Reshaping a minibinder against a streptococcal TcpD family protein

The target is a TcpD family membrane protein from Streptococcus, or possibly one domain of it. Its binding site is almost entirely helical, a largely hydrophobic surface rich in leucine, isoleucine and aromatic side chains.

Target sequence: MSGGNLWNYLFENFIQYIIGGLTVFYIAKGAGKGSTGEAVWAIVIGSLAYWFGKDPGAALQTIATIWDKIKSTGGGA

The starting design is a minibinder of 87 residues: NELKEKIKYYKNKIENSKSIKEVAKALSKMFIDAVEGLPSGDEEEYEFAFIFFEILYDASKEDYESLEEIKDFLIKKFDEALEELDQ

Predicted complex (target, then binder):
Amino acid sequence: MSGGNLWNYLFENFIQYIIGGLTVFYIAKGAGKGSTGEAVWAIVIGSLAYWFGKDPGAALQTIATIWDKIKSTGGGA
Amino acid sequence: NELKEKIKYYKNKIENSKSIKEVAKALSKMFIDAVEGLPSGDEEEYEFAFIFFEILYDASKEDYESLEEIKDFLIKKFDEALEELDQ
């Protein structure tokens, strides 16, 4: 049984490269508009996407933790 | 609402995919969309990201043999998420 193969197959063979291409495209688009902030933001988003894709469990846990804090509003009201 | 519409949009992209590359392209765009929304601090953006990464985590435990199996799995997960949102 090959547990964990579906996402690894998609990410390692296709998705990581597609994300990389999209990141470069948006960096170039932001720079072309003279928007340094958009270009920097594309780098941040692409890096986060790559990092989260390498470990979906860690990504899910991080997002869930932040989301719980947003929902609970820490502080009871 | 916007969350359900975003999920339906990507579900439709997966349904219409004719190759593994097309499925991967749709997932890649959804991936970026999910991550891009996190810095906003918006509850709906985090909920969208949570749903997406929950699907990814489940996918990390699945075997696959064909495009049809990949699509069936993903569509099932999208439908489950939409059903939860209908509550």

The binder's second helix lies against target residues including Phe14, Ile18, Ile19 and Ala49. Its third helix follows the target from Pro56 to Ile70, and the end of that helix and the next loop meet target Leu6, Trp7 and Tyr9.

All structures and binding effects here come from computation, with nothing measured. Each variant is made from, and compared with, the best design so far, called the reference.

Q: What happens on changing alanine 49 to tyrosine, in the binder's third helix?

A: Binding is predicted to weaken greatly. Ala49 rests against target Ile63, whereas the tyrosine variant has no reliable placement on the target. A space that suits a methyl group may be too tight for an aromatic ring.

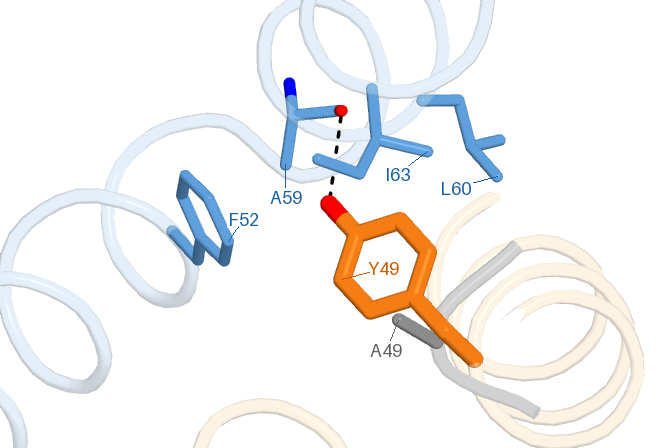
Alanine 49 to tyrosine, with the old side chain gray, the new one orange, and target Phe52, Ala59, Leu60 and Ile63 blue. These views use one predicted model apiece and draw its polar contacts as dashes; the text follows the consensus of the predictions, so the two can differ.

Q: What about aspartate 63 to serine, in the loop after that helix?

A: The result is a large predicted loss. Asp63 only grazes target Ser2 and Asn5, yet with the shorter, uncharged serine the complex becomes uncertain. Such light contacts do not explain the effect.

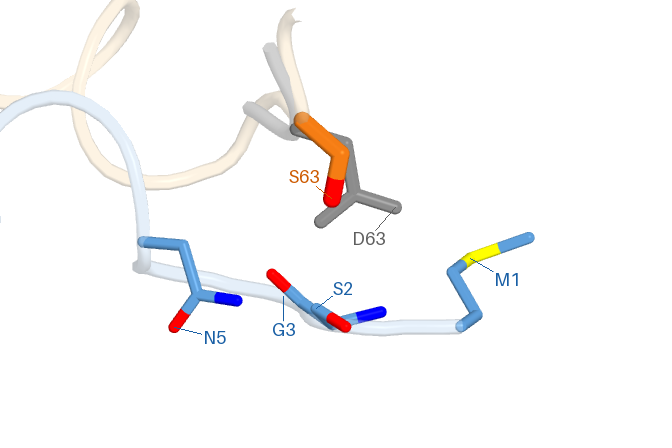
Aspartate 63 to serine, near target Ser2 and Asn5.

Q: In the same loop, how does tyrosine 64 to phenylalanine fare?

A: It is predicted to weaken binding. Tyr64 lies against target Asn5, Leu6 and Tyr9, and the variant's contacts cannot be assigned with confidence. Only the hydroxyl is removed, which suggests that this polar tip has a role.

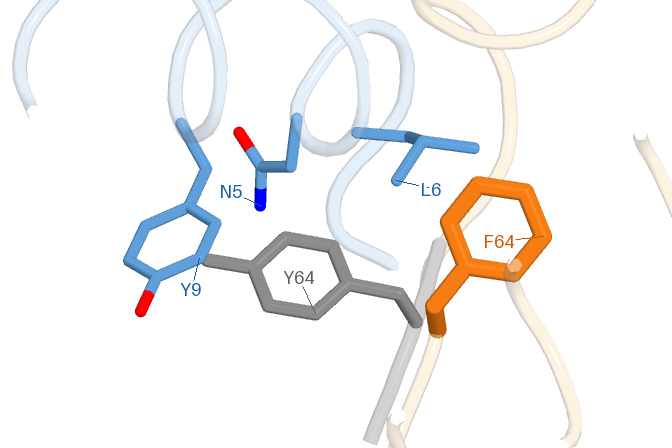
Tyrosine 64 to phenylalanine, beside target Asn5, Leu6 and Tyr9.

Q: What follows from glutamate 43 to leucine, early in the third helix?

A: A predicted loss follows. Glu43 touches target Trp67. Leucine might seem a natural partner for that ring, but no dependable bound arrangement emerges, and the cause is unclear.

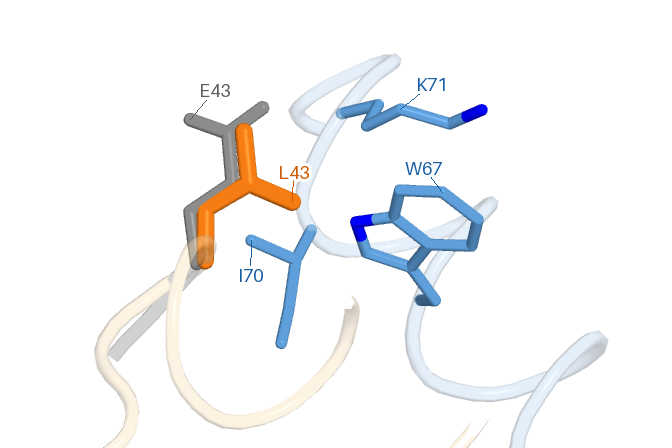
Glutamate 43 to leucine, with target Trp67, Ile70 and Lys71.

Q: Further along that helix, what does leucine 56 to isoleucine do?

A: The change is predicted to weaken binding. Leu56 sits against target Trp7 and Pro56, while the variant's position is in doubt. Isoleucine has the same volume but branches nearer the backbone, which may fit this helical site poorly.

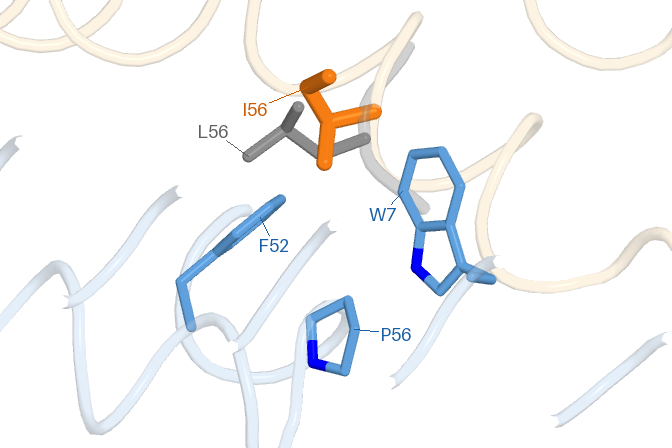
Leucine 56 to isoleucine, among target Trp7, Phe52 and Pro56.

Q: Suppose we combine phenylalanine 50 to tryptophan, leucine 56 to tyrosine and tyrosine 64 to phenylalanine?

A: Together they give a predicted loss. In the reference, Phe50 meets target Leu60, Ala64 and Trp67, while Leu56 and Tyr64 sit by target Trp7 and Tyr9 respectively. The variant cannot be placed reliably. Bulkier side chains may crowd the interface, but the change at 64 is already unfavorable alone.

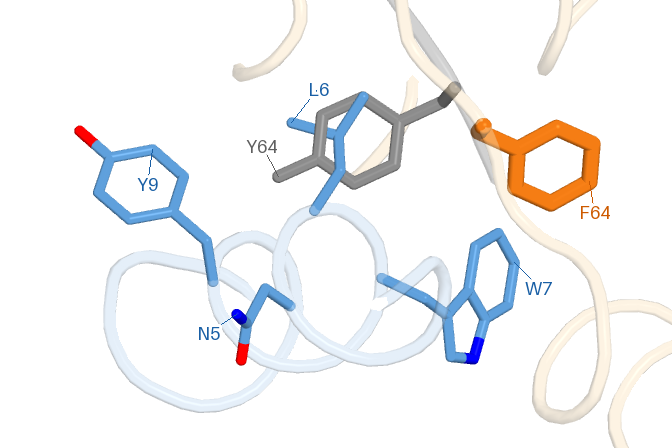
Tyrosine 64 to phenylalanine, with target Asn5, Leu6, Trp7 and Tyr9.

Q: What comes of glutamate 65 to lysine, a charge reversal in the loop?

A: It is predicted to strengthen binding, and this variant becomes the reference. Glu65 has no lasting contact with the target, whereas Lys65 leans on target Leu6, which binder Tyr64 now leaves. Lysine's long hydrocarbon stem plausibly covers the leucine, though an effect of charge is also possible.

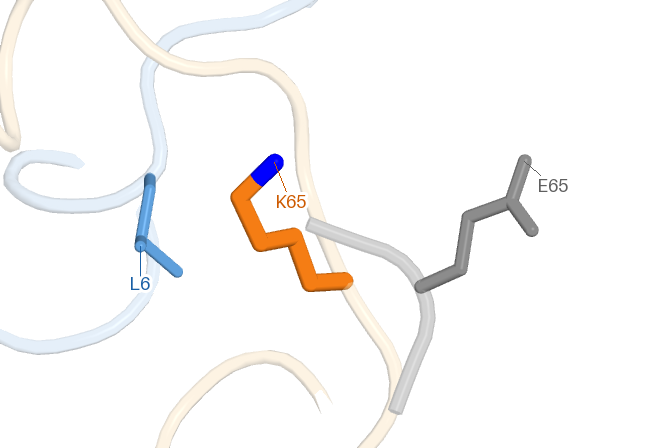
Glutamate 65 to lysine, next to target Leu6.

Q: How do alanine 49 to proline, tyrosine 57 to alanine and glutamate 62 to aspartate work out together?

A: They bring a large predicted loss. Ala49 touches target Ile63, Tyr57 covers target Pro56, Gly57 and Leu60, and Glu62 forms backbone hydrogen bonds with target Asn5 and Leu6. The variant yields no trustworthy complex. Proline may distort the third helix and alanine removes a broad ring, but the effects cannot be separated.

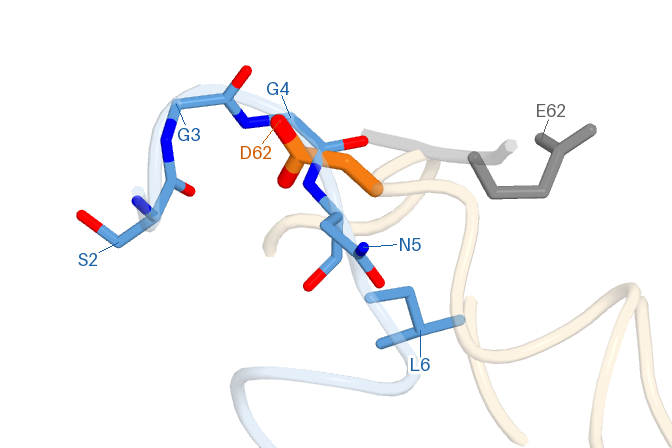
Glutamate 62 to aspartate, alongside target Gly4, Asn5 and Leu6.

Q: What of serine 28 to tryptophan, glutamate 47 to leucine and isoleucine 70 to methionine, each in a different helix?

A: This set is predicted to weaken binding sharply. The original residues touch target Ile18, Trp67 and Leu6 respectively, and where their replacements sit is uncertain. Crowding by the much larger tryptophan is one possible cause, untested on its own.

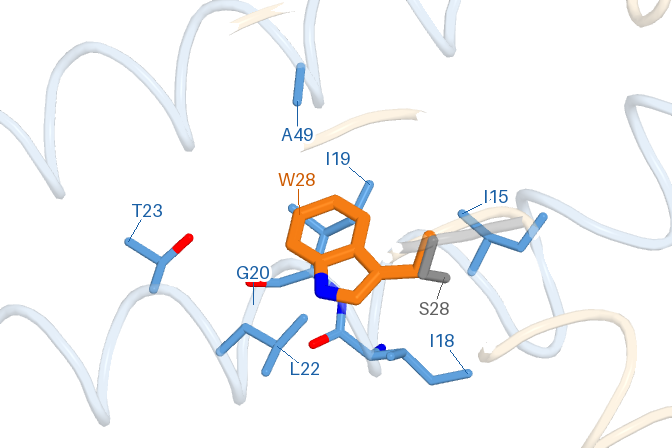
Serine 28 to tryptophan, with target Ile15, Ile18, Ile19 and Leu22.

Q: And leucine 38 to valine, late in the second helix?

A: The predicted loss is large. Leu38 just brushes target Phe52 and Ile63, and the valine variant finds no convincing fit. These contacts explain little; valine's lower preference for helices may matter.

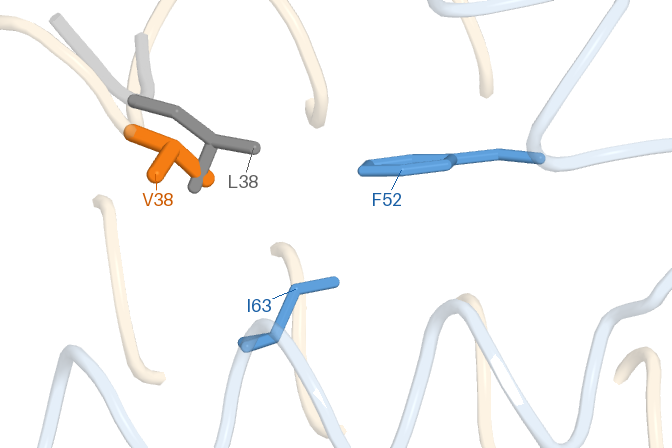
Leucine 38 to valine, near target Phe52 and Ile63.

Q: Back in the third helix, what does glutamate 43 to proline do?

A: On this reference, it is predicted to weaken binding greatly. Glu43 here lies against target Lys71. Proline removes both the negative charge beside that lysine and a backbone hydrogen bond donor, but without a reliable model of the complex, the cause stays open.

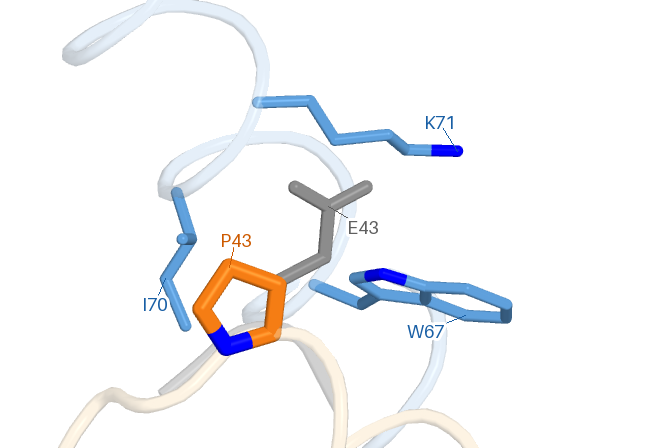
Glutamate 43 to proline, beside target Trp67, Ile70 and Lys71.

Q: What if glutamate 43 to proline comes with tyrosine 46 to histidine and serine 60 to isoleucine?

A: Again there is a large predicted loss. Tyr46 spans target Ile66, Trp67 and Ile70, and Ser60 has a backbone hydrogen bond to target Asn5. The new contacts are unresolved. Histidine may be too polar for the patch under position 46, although the proline alone could account for the result.

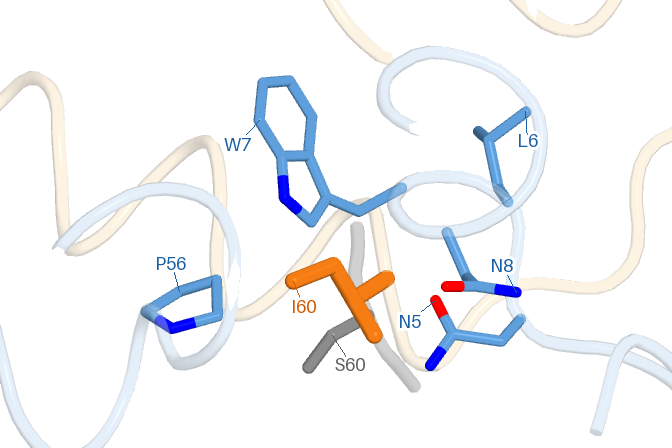
Serine 60 to isoleucine, among target Asn5, Leu6, Trp7 and Pro56.

Q: How does the design respond to glutamate 54 to isoleucine, midway along the third helix?

A: Predicted binding is about the same, so the reference stands. Both side chains touch target Leu60. Elsewhere, binder Phe50 picks up target Ile63, while Glu43 and Leu56 let go of target Lys71 and Pro56. A more hydrophobic residue here seems to add nothing overall.

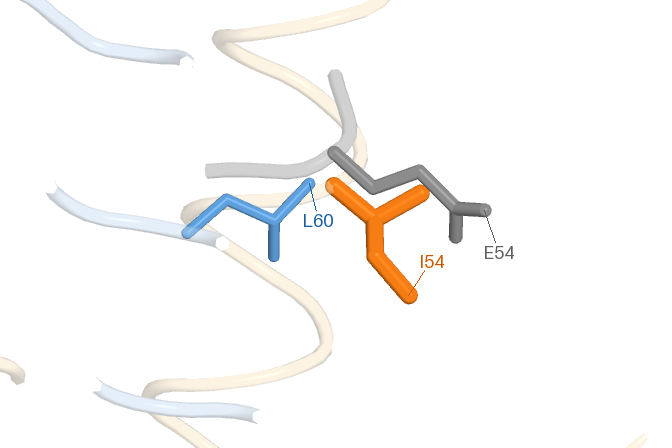
Glutamate 54 to isoleucine, next to target Leu60.

Q: Where do tyrosine 10 to phenylalanine, proline 39 to aspartate and tyrosine 46 to phenylalanine lead?

A: They lead to a large predicted loss. Tyr10, in the first helix, makes no consistent target contact, Pro39 rests on target Trp41, and Tyr46 covers the patch around target Trp67. The variant has no well-defined placement. A charge beside the target's Trp41 ring may be costly, but no change is isolated.

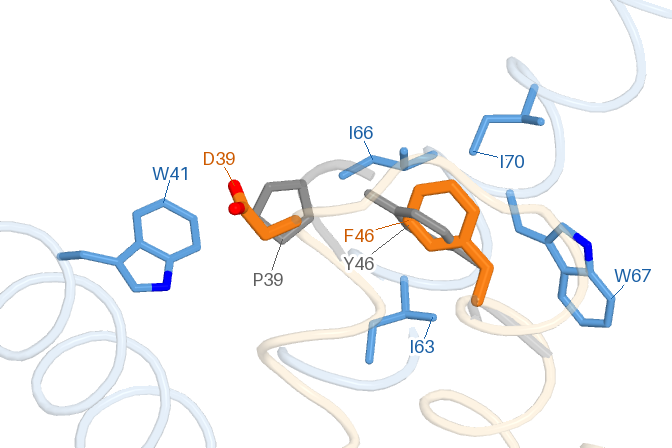
Tyrosine 46 to phenylalanine and proline 39 to aspartate, with target Trp41, Ile66, Trp67 and Ile70.

Q: What is the effect of phenylalanine 31 to leucine, in the second helix?

A: It gives a predicted gain, and Leu31 joins Lys65 in the reference. Phe31 touches target Trp7, Ile19, Ala49, Phe52 and Gly53; leucine keeps only Ile19, Ala49 and Gly53. Meanwhile, binder Ile32 shifts from target Ile19 to Leu22, binder Val35 shifts from target Ile45 to Phe52, and binder Phe50 reaches target Ile63. The smaller side chain may let the helices settle together more comfortably.

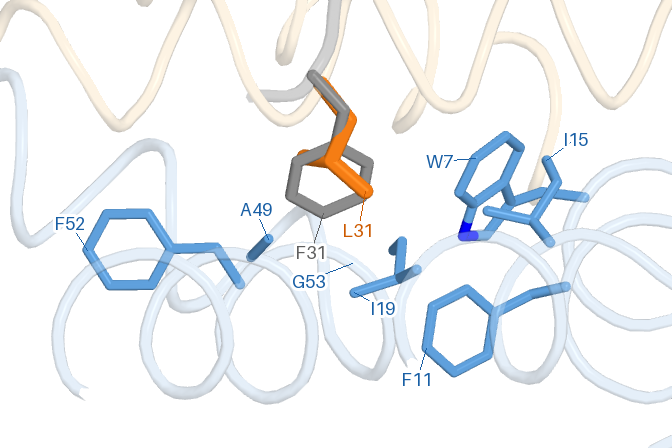
Phenylalanine 31 to leucine, among target Trp7, Ile19, Ala49, Phe52 and Gly53.

Q: Returning to the loop, what about tyrosine 64 to asparagine?

A: Binding is predicted to weaken sharply. Tyr64 rests on target Tyr9, and with asparagine the binding arrangement is uncertain. Since phenylalanine also does worse here, the position seems to favor the ring and hydroxyl together.

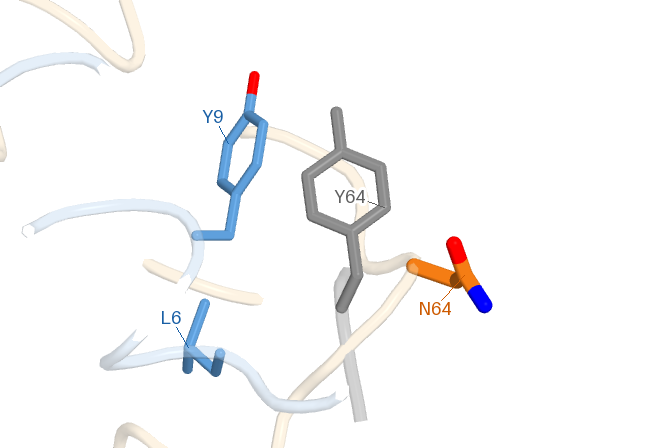
Tyrosine 64 to asparagine, near target Leu6 and Tyr9.

Q: What results from isoleucine 20 to valine, phenylalanine 50 to isoleucine and tyrosine 57 to aspartate?

A: The combination is a large predicted loss. Position 20 keeps target Tyr9 but trades Phe14 for Leu10. Position 50 keeps target Ile63 but gives up Leu60 and Trp67, and position 57 moves from target Gly57 and Leu60 to Pro56. Binder Val35 also leaves target Phe52. All three side chains shrink, so thinner hydrophobic cover is a likely shared cause.

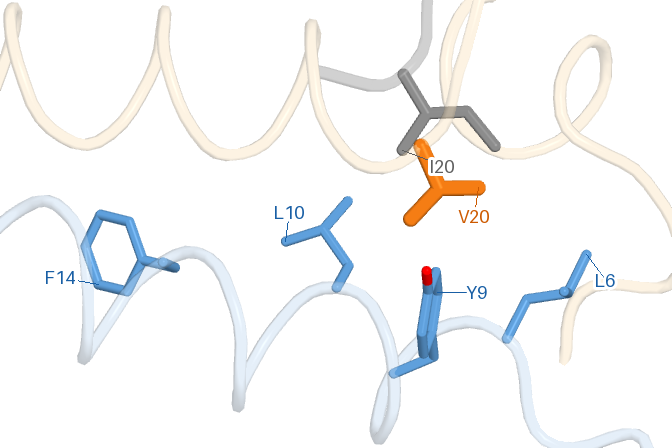
Isoleucine 20 to valine, beside target Tyr9, Leu10 and Phe14.

Q: How does a variant with glutamate 43 to proline, tyrosine 46 to phenylalanine and leucine 56 to alanine fare?

A: It is predicted to strengthen binding, and all three changes enter the reference. Pro43 retains target Trp67 but not Lys71. Phe46 adds target Ile63 to Ile66, Trp67 and Ile70, a nonpolar patch that may suit a ring without a hydroxyl. Ala56 still touches target Trp7 and Pro56, and perhaps makes room for the binder's own Phe52, which now reaches that tryptophan. Binder Ala59 gains target Leu6, while Ala24 and Phe50 lose target Ile15 and Leu60 respectively.

No single change can take the credit. Pro43 alone is a large predicted loss on an earlier reference, so its effect apparently depends on its companions or on Leu31.

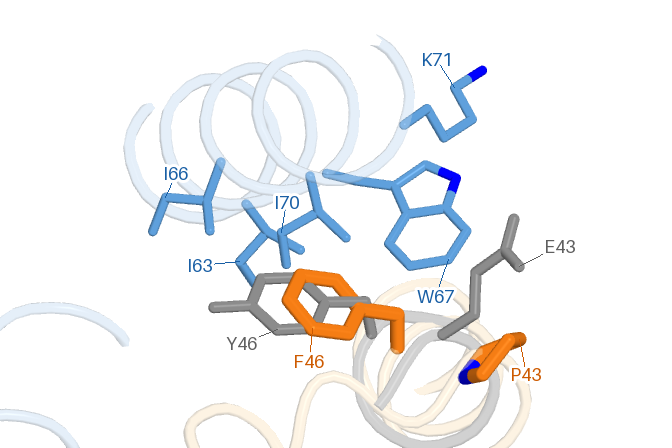
Tyrosine 46 to phenylalanine and glutamate 43 to proline, with target Ile63, Ile66, Trp67, Ile70 and Lys71.

Q: What happens with phenylalanine 50 to leucine, tyrosine 57 to lysine and lysine 65 to arginine?

A: Predicted binding is essentially unchanged, and the reference stays. Leu50 keeps target Ile63 and Ala64 and adds Leu60, while Lys57 keeps target Gly57 and drops Leu60. Position 65 moves from target Leu6 to Tyr9 as binder Tyr64 does the reverse. The same target residues remain covered, which may explain the even result.

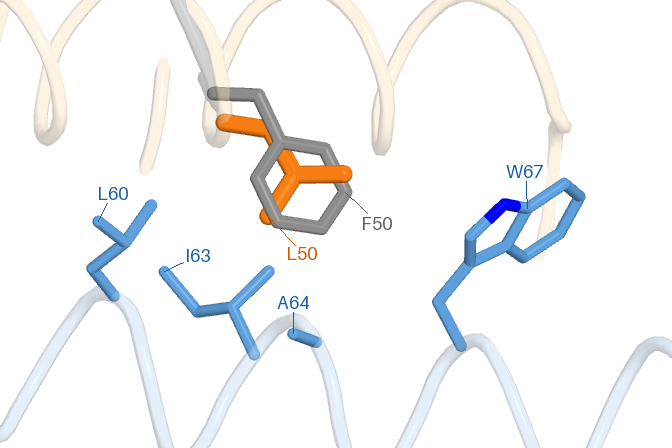
Phenylalanine 50 to leucine, among target Leu60, Ile63, Ala64 and Trp67.

The best design overall carries phenylalanine 31 to leucine, glutamate 43 to proline, tyrosine 46 to phenylalanine, leucine 56 to alanine and glutamate 65 to lysine. It is predicted to bind far better than the starting design, and its interface is modelled with confidence.

Final sequence: NELKEKIKYYKNKIENSKSIKEVAKALSKMLIDAVEGLPSGDPEEFEFAFIFFEIAYDASKEDYKSLEEIKDFLIKKFDEALEELDQ

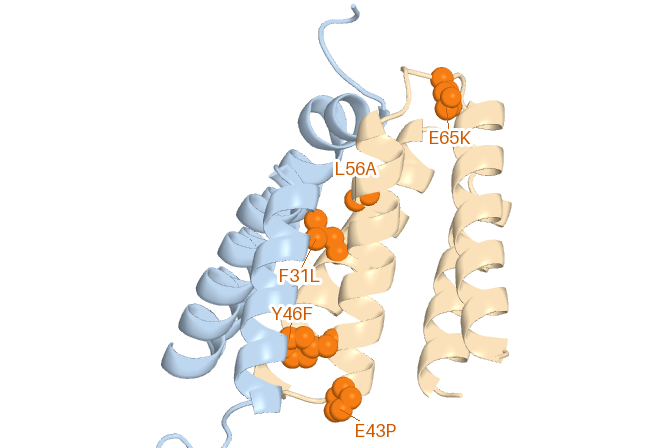
The whole final complex, with the target pale blue, the binder pale orange and side chains that differ from the start as orange spheres.

So what does this target want from a binder? The predictions favor a hydrophobic face with carefully sized side chains. On the second helix, leucine is preferred to phenylalanine at 31, against target Ile19, Ala49 and Gly53. On the third, Phe46, Phe50, Phe53 and Tyr57 cover the target from Pro56 to Ile70, although Phe53 is never varied, and Leu50 with Lys57 is tolerated alongside Arg65. Pro43, Phe46 and a small Ala56 are supported only as a set. Around target Leu6, Trp7 and Tyr9, the models favor tyrosine at 64 and a long, positively charged side chain at 65, with backbone hydrogen bonds from Ala59 and Glu62.

The predictions argue against a bulky ring at 49, valine at 38, isoleucine at 56, serine at 63, phenylalanine or asparagine at 64, and leucine or proline introduced alone at 43. They also disfavor shrinking positions 20, 50 and 57 together. Even on this oily surface, added hydrophobicity is not enough for a predicted gain: a side chain apparently has to fit both the target and its neighbors in the binder.